Our target was a CdiI immunity protein domain-containing protein from Streptomyces, possibly just one domain of it.

Target sequence: MTAMAVSPATRQLCDAMFPDDEAASVLALLDLYTGAECERVHQAVIRLSGGRLGRLRIWLDEAKRNPETVLWFGESPSDVSQDTHTFGVEFINGFLDRHLDTPAEPTGE

We began from a 71-residue minibinder: SEEQREVREILRALRRQVDRDERRARTRRAEEYVEQGRQVLDFLERLPELMTAEDARELVAGYRELRERAR

This is the structural model for those sequences.
Amino acid sequence: MTAMAVSPATRQLCDAMFPDDEAASVLALLDLYTGAECERVHQAVIRLSGGRLGRLRIWLDEAKRNPETVLWFGESPSDVSQDTHTFGVEFINGFLDRHLDTPAEPTGE
Amino acid sequence: SEEQREVREILRALRRQVDRDERRARTRRAEEYVEQGRQVLDFLERLPELMTAEDARELVAGYRELRERAR
């Protein structure tokens, strides 16, 4: 039996960020992650997703492999400059957006 | 493919640059941009066949910009 891992605060964030017709799917995906730092990872993944389900899936997969990476990108450590932290997140998300929205090899060389 | 080979070569060269910068990092700001580059490369190595050569060149340019801003 898998424990229900999604906190009330995380459910509220999910409902606020995703369309109603996606929110249940997001909660189901988050519930599949019950590993280290569960609530922190859930919230970091929602933040990184920016409300996009495709991004959420990829960040959750990374959390299963390396939750520390997701926390590093998704939280704002007080000892890291905002410009430096933002670069990695924006590059990865821009890459994901192009990959997820584009048919396979849309600009094949 | 030839493009995939070019992407891998660009990422490999960037990783060597990040490794050199990590060895030489002496300030918190240097450690920050080095760690940013390392984390992004580690993430994207899962997906190299989906990256274009333009994506890879853009990553290199972004890392170099971070490095310049940290000076």
């Amino acid at each position: 039996m898998t424990a229900m891992a999604v906190s009330p605060a995380t459910r509220q964030l999910c409902d606020a960020m995703f369309p109603d017709d996606e929110a249940a799917s997001v909660l189901a995906l988050l519930d599949l992650y019950t590993g280290a730092e569960c609530e922190r990872v859930h919230q970091a993944v929602i933040r990184l997703s920016g409300g996009r389900l495709g991004r959420l899936r990829i960040w959750l997969d990374e959390a299963k492999r390396n939750p520390e990476t997701v926390l590093w990108f998704g939280e704002s450590p007080s000892d890291v400059s905002q410009d430096t932290h933002t670069f990695g997140v924006e590059f990865i998300n821009g890459f994901l957006d192009r990959h997820l929205d584009t048919p396979a090899e849309p600009t094949g060389e | 493919s030839e493009e995939q080979r070019e992407v891998r070569e660009i990422l490999r060269a960037l990783r060597r640059q990040v490794d050199r910068d990590e060895r030489r990092a002496r300030t918190r700001r240097a450690e920050e941009y080095v760690e940013q580059g390392r984390q992004v490369l580690d993430f994207l190595e899962r997906l190299p066949e989906l990256m274009t050569a333009e994506d890879a060149r853009e990553l290199v340019a972004g890392y170099r910009e971070l490095r310049e801003r940290a000076r």

The target's site was mostly helical and rich in aromatics, including Trp72, Phe73, Phe87, Phe91 and Phe95, with charged residues such as Glu62, Arg65 and Arg98 among them. The binder faced it with its second and third helices and their connecting loop. Every structure and outcome here was computed rather than measured, and real binding may differ.

## Mutant 1

Were the binder to take on R28M, the predicted result would be essentially no change in binding. Its Arg28, in the second helix, only grazed the target's Asp79, and methionine made no lasting contact. We kept the starting design as the current lead.

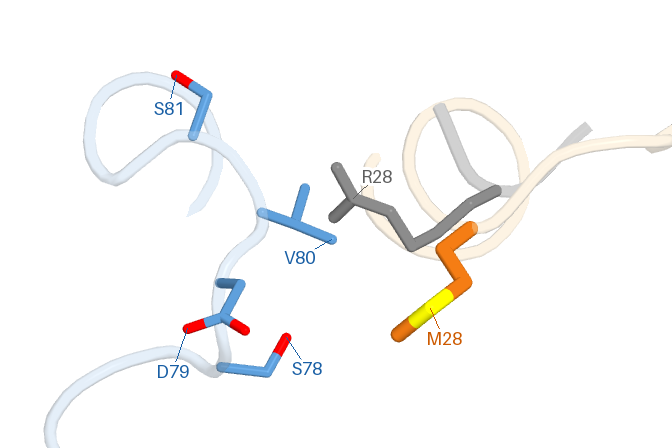
R28M near target residues Ser78 to Ser81, with the old side chain gray, the new one orange and the target's residues blue. Here and below, any dashes link polar atoms that lie close in one sampled model; the text counts only contacts that most of the models share.

## Mutant 2

We evaluated L50M, and this binder was predicted to bind about as strongly as the current lead. Like leucine, methionine at this loop position rested against the target's Phe95 and His99. An added backbone hydrogen bond to His99 brought no evident benefit.

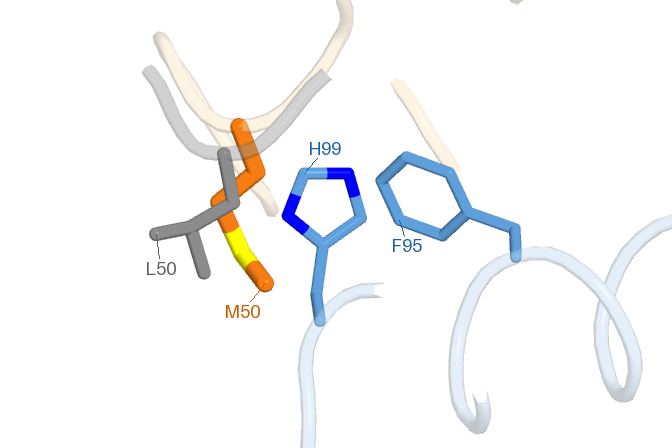
L50M beside the target's Phe95 and His99.

## Mutant 3

For L50A, the computation gave practically unaltered binding. Alanine kept the target's His99 but no longer reached Phe95, while the binder's Met51 picked up the target's Phe91. Leucine's bulk seemed dispensable.

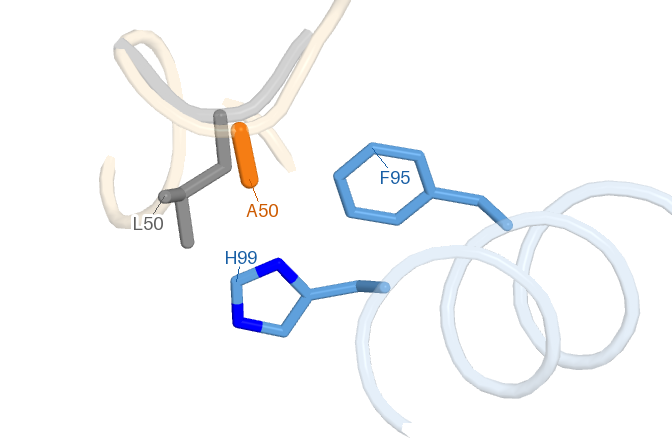
L50A with the target's Phe95 and His99.

## Mutant 4

Introducing L50Y+L66K decreased the predicted affinity. The binder's Leu50 had touched the target's Phe95 and His99, and its third-helix Leu66 had touched Phe87. The mutant could not be placed reliably, so we had no new contacts to read. A bulky ring in the loop or a charge beside Phe87 might have been responsible.

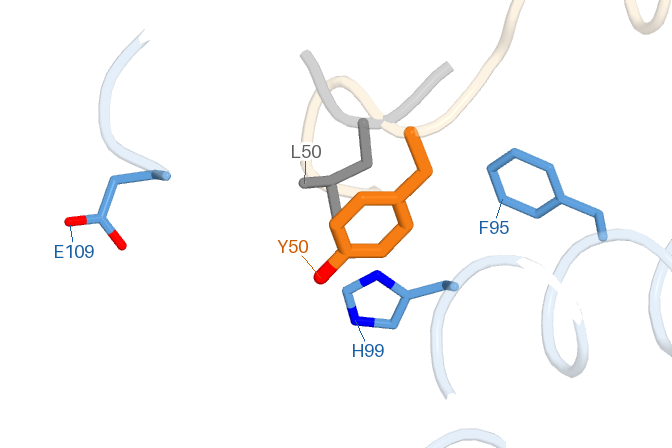
L50Y with the target's Phe95, His99 and Glu109.

## Mutant 5

Set against the current lead, Q39E+R46H roughly matched it in predicted binding. In the binder's second helix, Glu39 preserved glutamine's hydrogen bond to the target's Thr69 and its packing on Trp72 and Phe73. Arg46 had formed a salt bridge with the target's Glu62 but sat near the like-charged Arg65; histidine hydrogen-bonded to both. Losing an attraction and a repulsion together may have evened out.

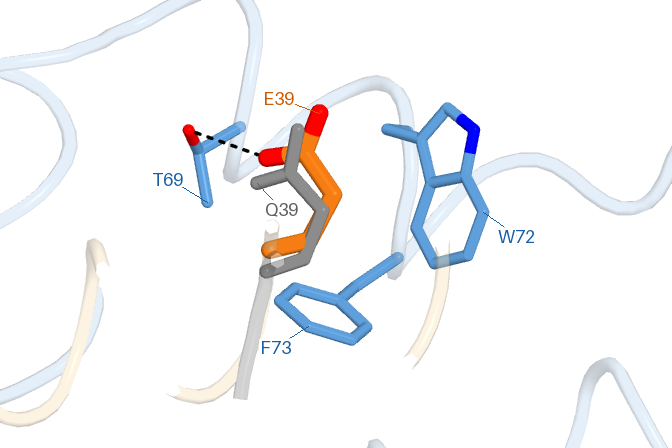
Q39E among the target's Thr69, Trp72 and Phe73.

## Mutant 6

With E32Y+L50V, the expected result was an improvement in binding. The binder's Glu32, in the second helix, had touched the target's Val80 and hydrogen-bonded to Ser81. Tyrosine spread across Trp72, Pro77, Val80, Thr84 and His85, hydrogen-bonding to the last. The binder's Val50 kept leucine's partners, and its Arg28 gained a salt bridge to the target's Asp79.

The ring's broader packing offered a plausible explanation, but neither substitution was tested alone. This became the current lead.

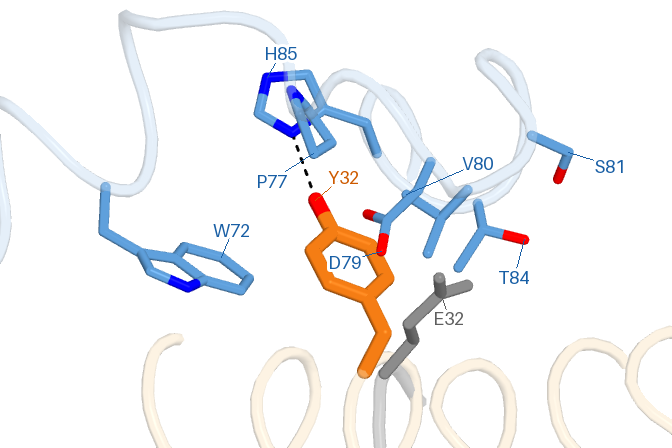
E32Y amid the target's Trp72, Pro77, Val80, Ser81, Thr84 and His85.

## Mutant 7

We evaluated R46L+E58F, which was predicted to bind more weakly than the current lead. The binder's Leu46 gave up the salt bridge to the target's Glu62 and lay against Arg65. In its third helix, Phe58 packed on the target's Phe91, which glutamate had only brushed. Perhaps that packing failed to repay the lost polar contact, though either substitution could have been the cause.

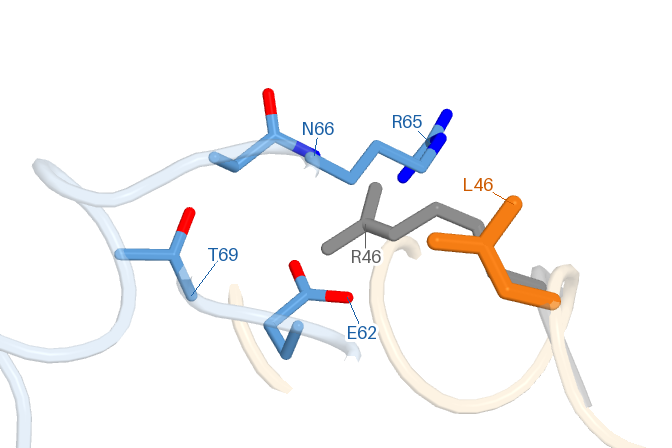
R46L near the target's Glu62, Arg65, Asn66 and Thr69.

## Mutant 8

The computation for R28L+M51I gave weaker binding. The binder's Leu28 could not keep arginine's salt bridge to the target's Asp79 and scarcely reached Val80. In the loop, Met51 had spanned the target's Phe91 and Phe95, whereas the shorter, branched isoleucine held only Phe95. Both losses may have mattered.

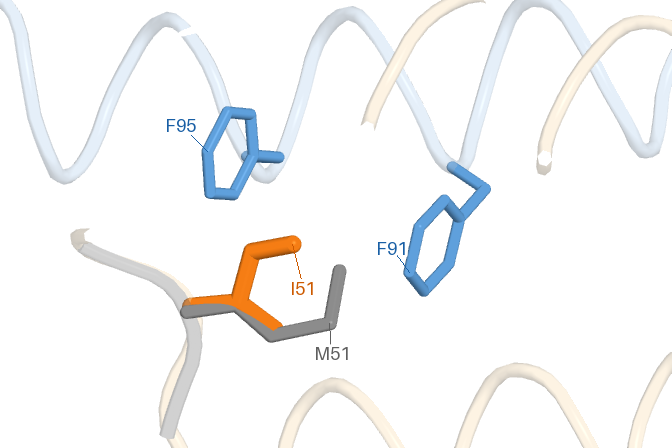
M51I beside the target's Phe91 and Phe95.

## Mutant 9

Introducing Q39K increased the predicted affinity. Lysine dropped glutamine's hydrogen bond to the target's Thr69 but stayed against Trp72 and Phe73, and its long hydrocarbon stem may have suited those rings. Nearby, the binder's Gln36 gained packing on the target's Phe87 and Gly88 and a hydrogen bond to the Phe87 backbone. We carried this single substitution forward.

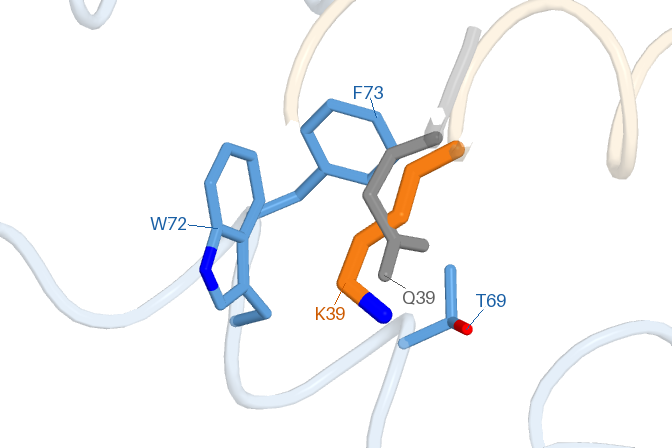
Q39K among the target's Thr69, Trp72 and Phe73.

## Mutant 10

F43W+R69F fell short of the current lead in predicted binding. In the binder's second helix, Trp43 met the same target residues as phenylalanine: Ile58, Trp59, Glu62 and Ile92. In its third, Arg69 had skimmed the target's Asp83, and phenylalanine found no stable partner.

Elsewhere, the binder's Tyr32 lost its hydrogen bond to the target's His85, and its Gln36 swapped a backbone partner. The larger ring at 43 may have nudged the helix, although the pair left that unproven.

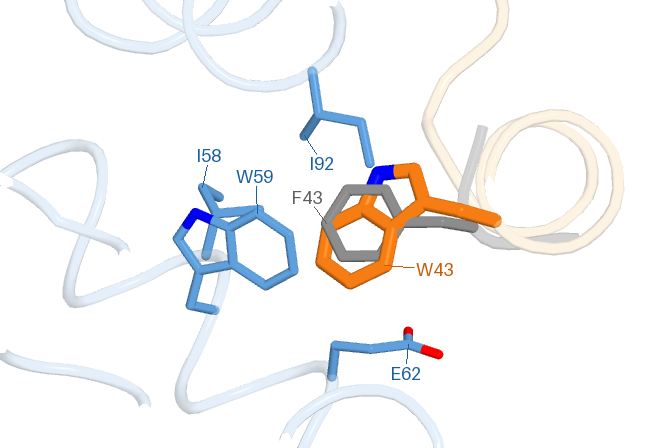
F43W against the target's Ile58, Trp59, Glu62 and Ile92.

## Mutant 11

With Q36F+G62F, the expected result was weaker binding. The binder's Gln36 had hydrogen-bonded to the target backbone at Thr84, Phe87 and Gly88. Phenylalanine packed on Trp72, Phe73, His85 and Gly88, but its ring could not replace those bonds. The binder's third-helix Gly62 had hardly met the target's Phe87, while Phe62 pressed on Phe87, Gly88 and Phe91. Lost hydrogen bonds, crowding or both could have outweighed the new packing.

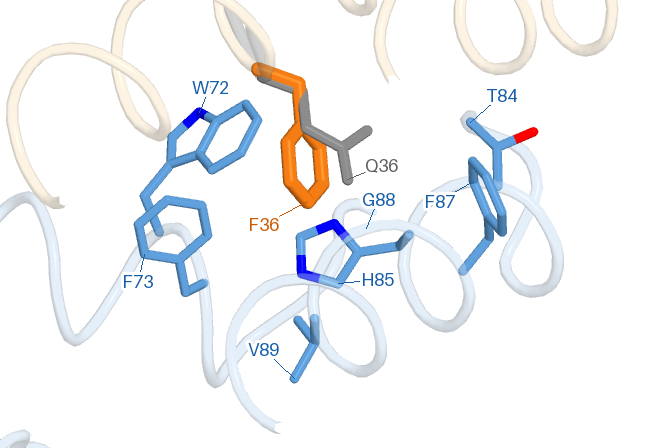
Q36F near the target's Trp72, Phe73, Thr84, His85, Phe87 and Gly88.

## Mutant 12

We evaluated R46W+L47Y, and it was predicted to bind more strongly than the current lead. The binder's Trp46 traded the salt bridge with the target's Glu62 for packing on Arg65, and an indole is well suited to lying against arginine. In the loop, Tyr47 kept leucine's contacts with the target's Phe95 and Leu100.

The binder's Phe43 also reached the target's Leu96, and its Val50 reached Leu100, suggesting a snugger fit at this end. We carried both substitutions forward, unable to divide the credit.

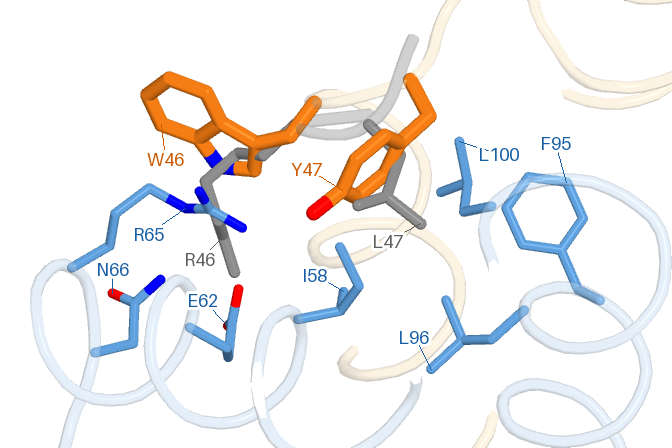
R46W+L47Y with target residues including Glu62, Arg65, Phe95, Leu96 and Leu100.

## Mutant 13

For K39L, computed binding was about unaltered. Leucine packed on the target's Thr69, Trp72 and Phe73, as lysine did in the current lead, suggesting that the positive charge was unnecessary. Lysine stayed.

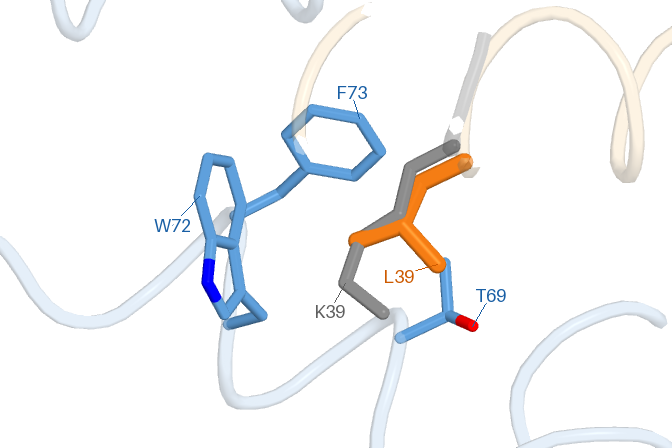
K39L against the target's Thr69, Trp72 and Phe73.

## Mutant 14

Introducing K39I+G62M lowered the predicted affinity. Isoleucine kept lysine's three partners. The binder's Met62 reached the target's Phe87 and Phe91, but the binder's Leu59 lost Phe87 and its Met51 lost Phe91. Filling the space beside glycine may have displaced these neighbours, though isoleucine's branching could also have contributed.

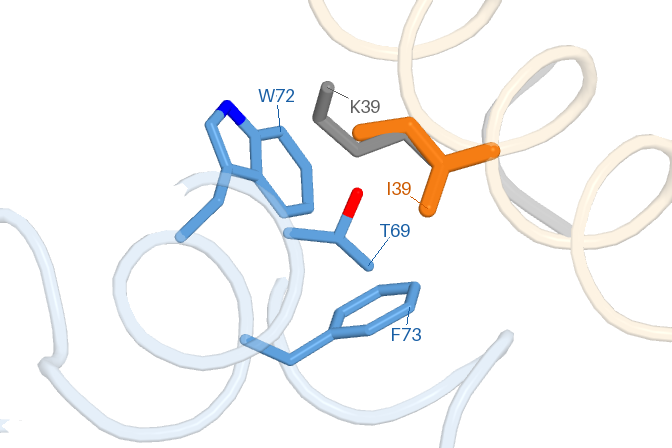
K39I against the target's Thr69, Trp72 and Phe73.

## Mutant 15

L44V+R69Y came out about level with the current lead in predicted binding. The binder's second-helix Leu44 had packed on the target's Phe95, whereas valine only skimmed Phe91 and Phe95. Its Tyr69, like arginine, hardly reached the target's Asp83. Neither position appeared to contribute much.

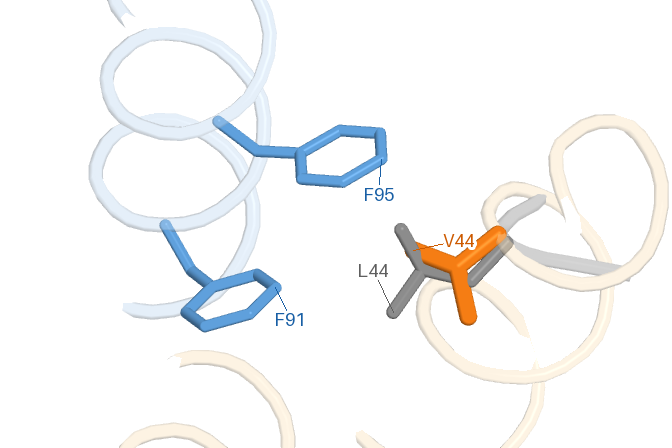
L44V near the target's Phe91 and Phe95.

## Mutant 16

With Y32Q, the expected result was little change in binding. Glutamine lost tyrosine's broad packing and its hydrogen bond to the target's His85, only brushing Trp72, Val80 and Thr84. The contacts did not explain this tolerance, which cast doubt on crediting the ring for the earlier gain. Tyrosine stayed.

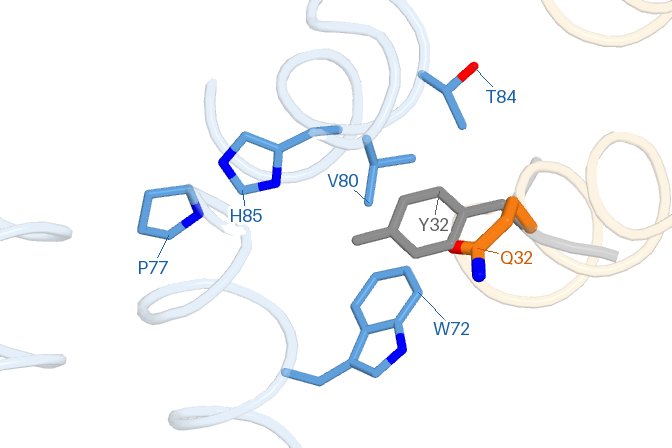
Y32Q near the target's Trp72, Pro77, Val80, Thr84 and His85.

## What the target asked of a binder

The best design carried E32Y+Q39K+R46W+L47Y+L50V. It was predicted to bind far better than the start, with a confidently modelled interface.

Final sequence: SEEQREVREILRALRRQVDRDERRARTRRAEYYVEQGRKVLDFLEWYPEVMTAEDARELVAGYRELRERAR

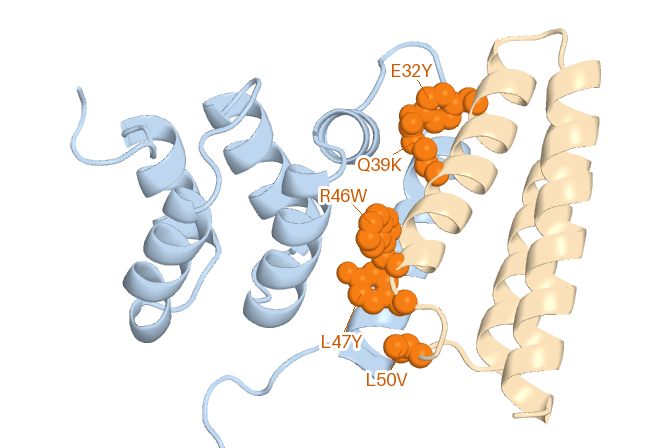
The final complex, with the target pale blue, the binder pale orange and the side chains changed from the start as orange spheres.

The predictions favored a hydrophobic core on the binder: Val40 and Phe43 against the target's Ile92, Tyr47 and Met51 against Phe95, and Leu59 and Leu66 against Phe87. They favored lysine or leucine at binder position 39, over the target's Trp72 and Phe73, and the aromatic pair at 46 and 47, facing Arg65 and Phe95. The best design also kept Gln36 hydrogen-bonded to the target backbone, and salt bridges from its Arg28 and Asp55 to the target's Asp79 and Arg98.

Binder position 32 accepted tyrosine or glutamine, and 50 accepted small to medium nonpolar side chains. The predictions argued against bulk at binder position 62, larger rings at 36, 43, 50 or 58, lysine at 66, and shortening Arg28 or Met51 once their contacts had formed, although each warning came from paired substitutions. Extra contacts alone were no guarantee of tighter predicted binding.